User: The target is the mRNA interferase RelE/StbE from Actinomycetes: MKYSFRFTSAAQRQLRSIERATAMRILAALTELGDDPYREDADVKKLSGPSGLYRLRVGNYRVAYQVLDGELLILVVRVGNRREVHRRISSAGAAGPPVR

The starting design is an 84-residue minibinder: DREAVETVKFFKSVLKEKFSSKPGYELVSEEFREGEDEVSAILRWRVRNENGELVAEVTVDIYIRLKIIPPQIVIKPAVEVLNQ

Computed backbone of the complex, before any changes:
């Protein structure tokens, strides 16, 4: 495994909140990227926009990460499932999460 | 600190189980250290091929440096290929 991993505080807490067997599956998939983060057989998409982030899909979970090739580093920014995207989009309450 | 200790222990536990379940991997050491400036864990495996021959040693270093804000966990793997 050539790449090191760094996890933001948010990603650490998100992984710790996930059921252990699922967290193991997510970390296992991430470690496979450590040999080649651009491997075509991984369920990865490059996210559109200026962020430069990638998204790895593991079951119902999505892992957002950045690849820093000069440092041989994968920075994991967020870990969440599909339902968390729906919760963040909810605007029904007016006092919901800020847009920013 | 306590959140850092819990976080390193969580990642240590998950990675220990994941890598120890891989074919040919034998866990040969696990260490945990809580220092003033760093919380860390180190896991080591010896890796054997299907013929039982030792082909590699894998080390995973897991740490949080407490003086960096916001603190981030680092997982740093290393593979030493062992030739006969």

Where do they meet?

Reply: The binder's first helix lies against a helical target surface running from Gln12 to Thr31, while its fourth strand pairs with the target strand carrying Phe5 and Phe7. All structures and outcomes here are computed predictions, not measurements.

User: What does the substitution V14L do?

Reply: It ranks far better and becomes the baseline, the best design so far, on which further steps build. In the binder's helix, Val14 touches target Met24 and Leu27. Leucine keeps both and also reaches target Arg20, probably filling this largely nonpolar patch more fully.

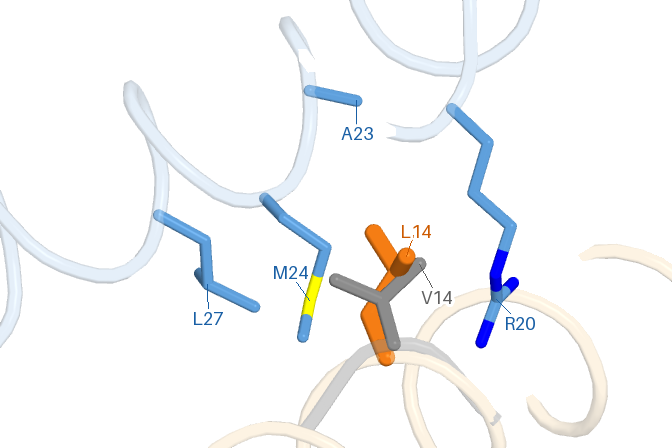
V14L near target Arg20, Ala23, Met24 and Leu27, with the old side chain gray, the new one orange and target residues blue. In every panel, a dashed line is a polar contact in that particular model; only those that persist from model to model count as bonds in the text.

User: What about S13N with E17K?

Reply: The pair ranks far worse. These helix positions lose their hydrogen bonds and salt bridge to target Arg20. Lysine may also repel that arginine, though neither substitution can be blamed alone.

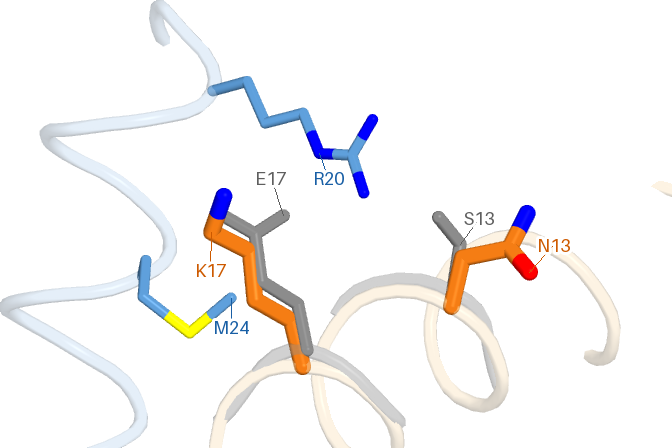
S13N and E17K beside target Arg20 and Met24.

User: And L14Y?

Reply: Far worse. Tyrosine adds hydrogen bonds to target Thr31 and the backbone of Leu27 and Ala28, but gives up Arg20, and binder Leu15 and Lys18 lose their packing. The ring seems too bulky here.

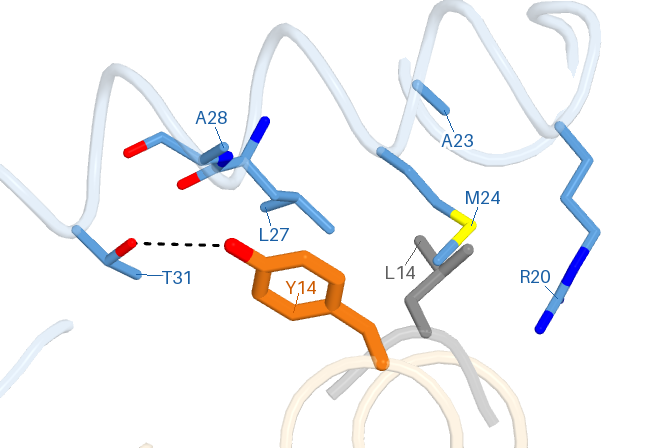
L14Y among target Arg20, Met24, Leu27, Ala28 and Thr31.

User: How does I73L fare in the pairing strand?

Reply: It ranks far better and joins the baseline. Leucine preserves the backbone hydrogen bond and packing with target Phe7, and rests against target Gln12, a contact isoleucine makes in the starting design but not after V14L. Branching farther from the backbone may fit better.

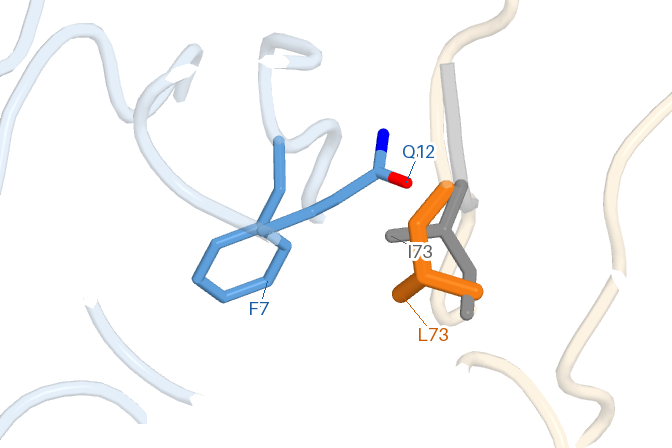
I73L with target Phe7 and Gln12.

User: Along that strand, what about I75F?

Reply: This step ranks far worse. Isoleucine packs against target Phe7; phenylalanine adds Phe5, Leu27 and Thr31, while binder Pro77 leaves target Tyr3 and Ser4. Despite its wider reach, a rigid ring may be hard to accommodate.

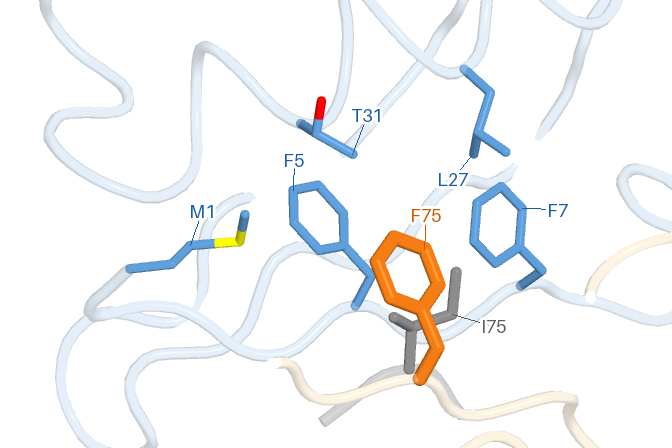
I75F near target Phe5, Phe7, Leu27 and Thr31.

User: What happens with F10D in the helix?

Reply: The design ranks far worse. Binder Phe10 lies against target Leu15 and Arg16, whereas aspartate offers only a salt bridge to Arg16. That apparently cannot replace the nonpolar packing.

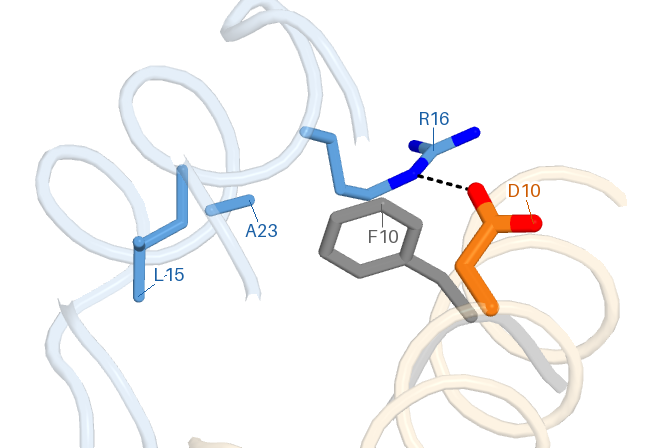
F10D beside target Leu15, Arg16 and Ala23.

User: And next door, F11Y?

Reply: It also comes out far worse. Tyrosine keeps target Leu15, gains Leu27 and hydrogen-bonds to the Gln12 backbone, but loses target Phe7. Satisfying the hydroxyl may pull the ring from its aromatic partner.

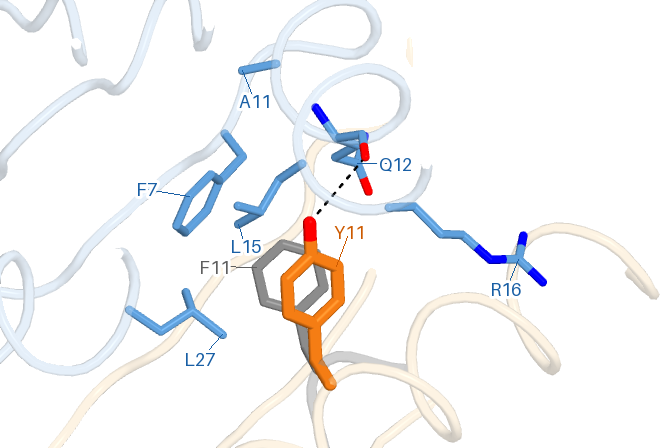
F11Y among target Phe7, Gln12, Leu15 and Leu27.

User: What if T7N comes with L14V?

Reply: Together they rank far worse. Binder Asn7 adds a hydrogen bond to target Gln12 but stops packing against Arg16, and valine loses target Arg20 and Ala23. Since L14V undoes an earlier gain, it is the likelier cause.

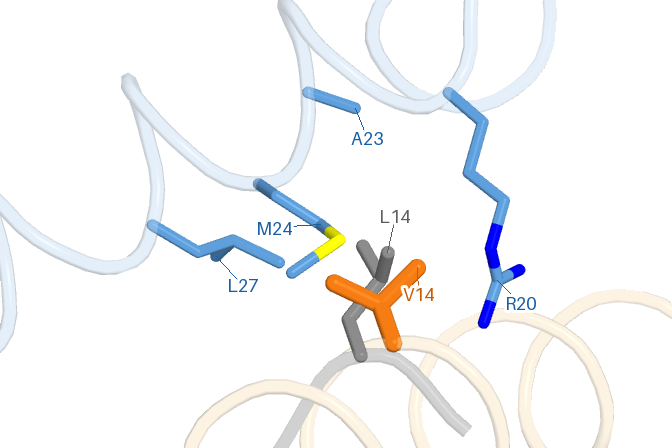
L14V with target Arg20, Ala23, Met24 and Leu27.

User: How about P71D, in the loop before the pairing strand?

Reply: That ranks worse. The backbone hydrogen bond from binder Pro71 to target Ser9 disappears, and aspartate only grazes target Phe7. Proline's stiffness may hold this loop in position.

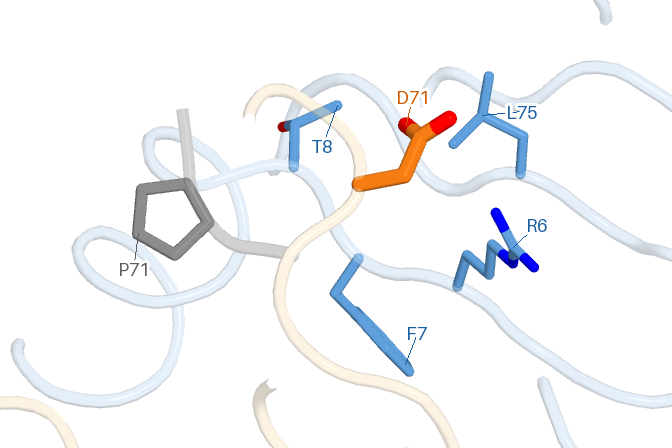
P71D near target Arg6, Phe7 and Thr8, with the old binder laid onto the new pose.

User: And T7Y with I75S?

Reply: The result is far worse, and the binder sits differently. Tyrosine lies against target Ala23, Met24 and Leu27, away from threonine's partners Gln12 and Arg16. Serine retains neither the pairing with target Phe5 nor the packing against Phe7. Either substitution could drive the shift.

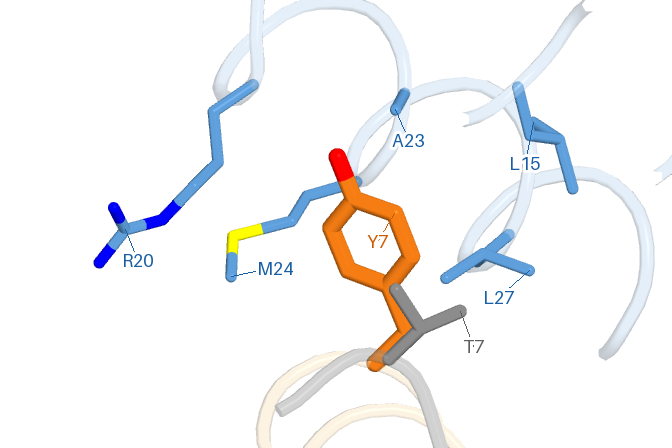
T7Y near target Ala23, Met24 and Leu27, with the old binder laid onto the new pose.

User: What does I75M do?

Reply: It ranks about the same, so isoleucine stays. Methionine keeps the strand pairing and adds packing against target Phe5 and Thr31, suggesting a flexible chain fits where a ring does not. Binder Pro77 again leaves target Tyr3 and Ser4, so that loss alone is unlikely to explain I75F.

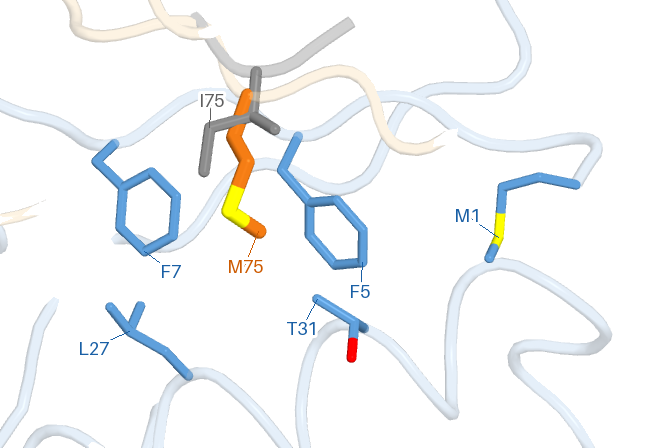
I75M beside target Phe5, Phe7 and Thr31.

User: And L73F?

Reply: It ranks far worse. Phenylalanine keeps leucine's partners, but binder Pro71 loses its hydrogen bond to target Ser9, and binder Gln72 and Val74 lose contacts with target Arg6. The larger side chain probably displaces its neighbours.

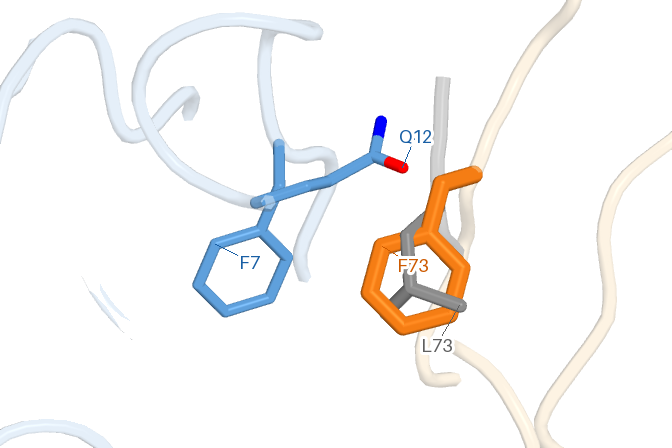
L73F with target Phe7 and Gln12.

User: Where does I75W land?

Reply: Far worse than the baseline. Tryptophan retains the backbone pairing and extends the packing from target Phe7 to Met1, Phe5 and Thr31. Those contacts do not explain the drop, though it echoes I75F.

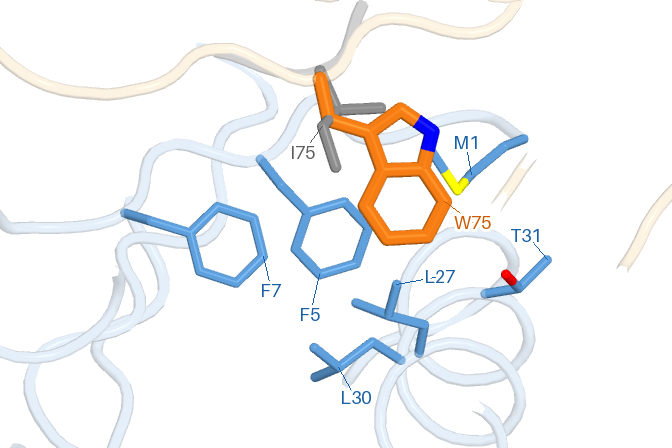
I75W among target Met1, Phe5, Phe7 and Thr31.

User: What about F10E with I64T?

Reply: This pair ranks far worse. Glutamate trades packing against target Leu15 and Arg16 for a salt bridge to Arg16, which loses its hydrogen bond with binder Thr7. In the binder's third strand, position 64 gives up a marginal contact with target Gln12. The resemblance to F10D points toward F10E, without isolating it.

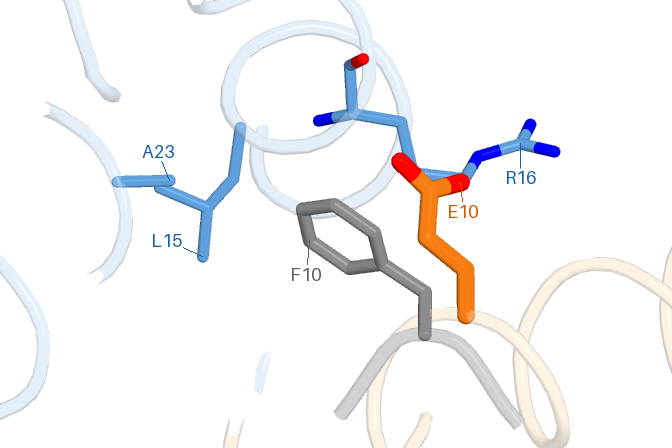
F10E near target Leu15, Arg16 and Ala23.

User: And T7N by itself?

Reply: The ranking is essentially unchanged, and threonine is kept. Asparagine hydrogen-bonds to both target Gln12 and Arg16, perhaps offsetting the lost Arg16 packing. This supports L14V as the main cost in the earlier pair.

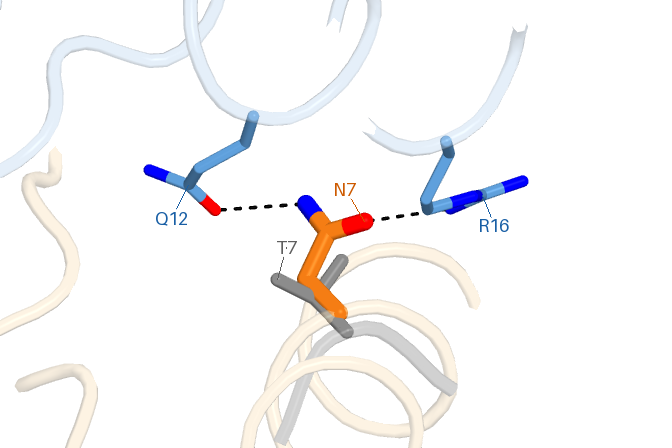
T7N beside target Gln12 and Arg16.

User: How do V60L and I68E do together?

Reply: They rank better, and both enter the baseline. Neither position had a lasting target contact. Now Glu68, in a binder loop, forms a salt bridge with target Arg6, while Leu60 in the third strand brushes target Met1. The charge pair is a plausible reason, but the two effects are not separated.

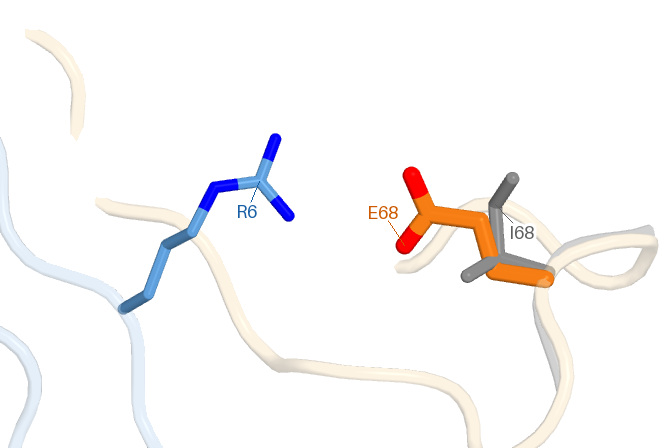
I68E with target Arg6.

User: What about F10S with L14V?

Reply: That step ranks far worse. Serine loses the ring's contacts with target Leu15 and Arg16, and valine again falls short of target Arg20 and Ala23. A new salt bridge between binder Glu3 and target Arg16 apparently cannot make up for the thinner hydrophobic face.

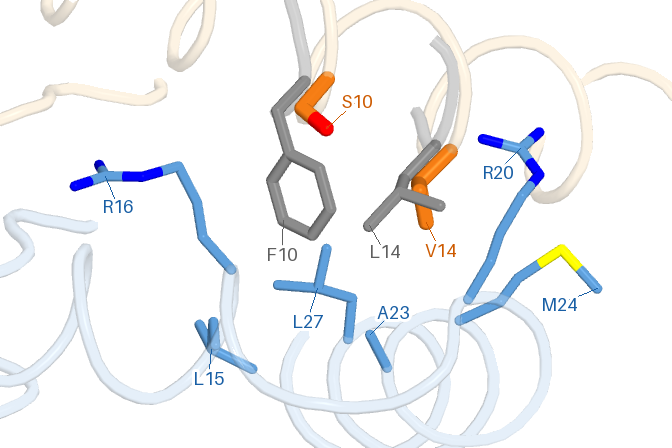
F10S and L14V near target Leu15, Arg16, Arg20, Ala23, Met24 and Leu27.

User: And L14D?

Reply: It ranks far worse. Aspartate forms a salt bridge with target Arg20, but binder Glu17 loses its own, and the contact with target Ala23 goes. A charge beside target Met24 and Leu27 is probably costly too.

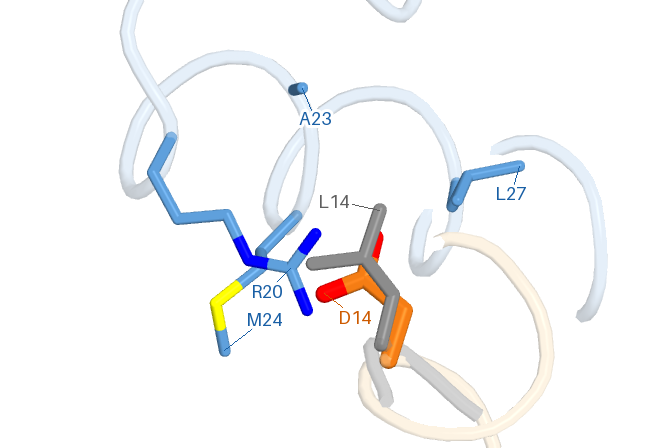
L14D among target Arg20, Ala23, Met24 and Leu27.

User: What does P77N do in the pairing strand?

Reply: The design ranks worse. Proline rests against target Met1, Tyr3 and Ser4; asparagine keeps only Met1, adding a hydrogen bond to its backbone. The compact ring seems to suit this spot better.

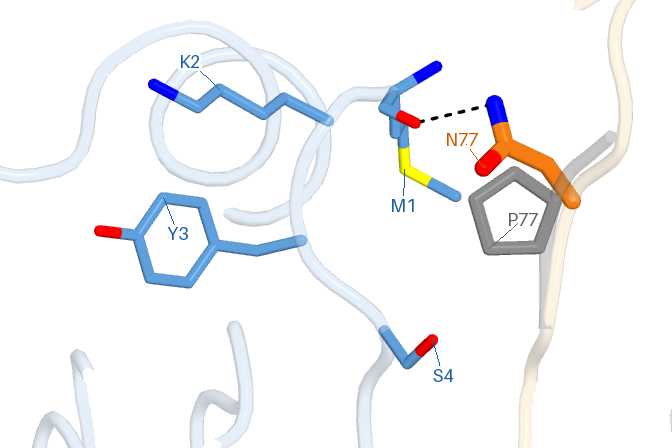
P77N beside target Met1, Lys2, Tyr3 and Ser4.

User: Which design ranks best overall?

Reply: The one carrying V14L, V60L, I68E and I73L, which ranks far better than the start and has a confidently predicted interface: DREAVETVKFFKSLLKEKFSSKPGYELVSEEFREGEDEVSAILRWRVRNENGELVAEVTLDIYIRLKEIPPQLVIKPAVEVLNQ

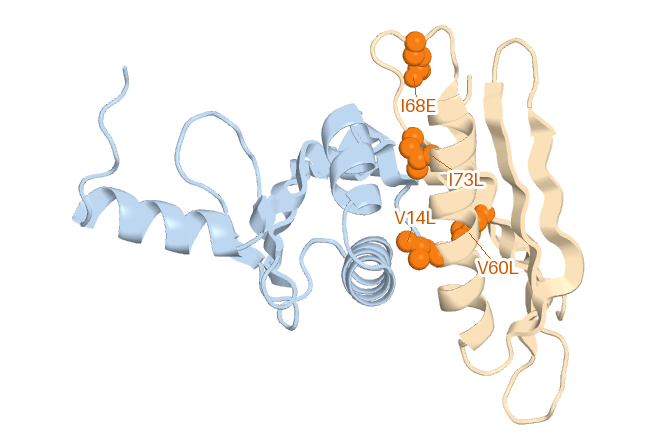
The final complex, with the target pale blue, the binder pale orange and the side chains that differ from the start as orange spheres.

User: So what does this target want from a binder?

Reply: The predictions favor a hydrophobic helix face beside a paired strand. On the binder's helix, that means Phe10 and Phe11 around target Leu15, and Leu14 against target Ala23, Met24 and Leu27. On its strand, they favor leucine at 73 and isoleucine or methionine at 75 against target Phe7, flanked by binder Pro71 and Pro77.

Polar binder residues meet the target's arginines: threonine or asparagine at 7 for Arg16, Ser13 and Glu17 for Arg20, and possibly Glu68 for Arg6.

For predicted binding, avoid aromatic rings at binder positions 14, 73 and 75, tyrosine at 11, the shorter valine at 14, and acids at 10 or 14. In these models, an added hydrogen bond or salt bridge does not repay the loss of well-fitted nonpolar packing.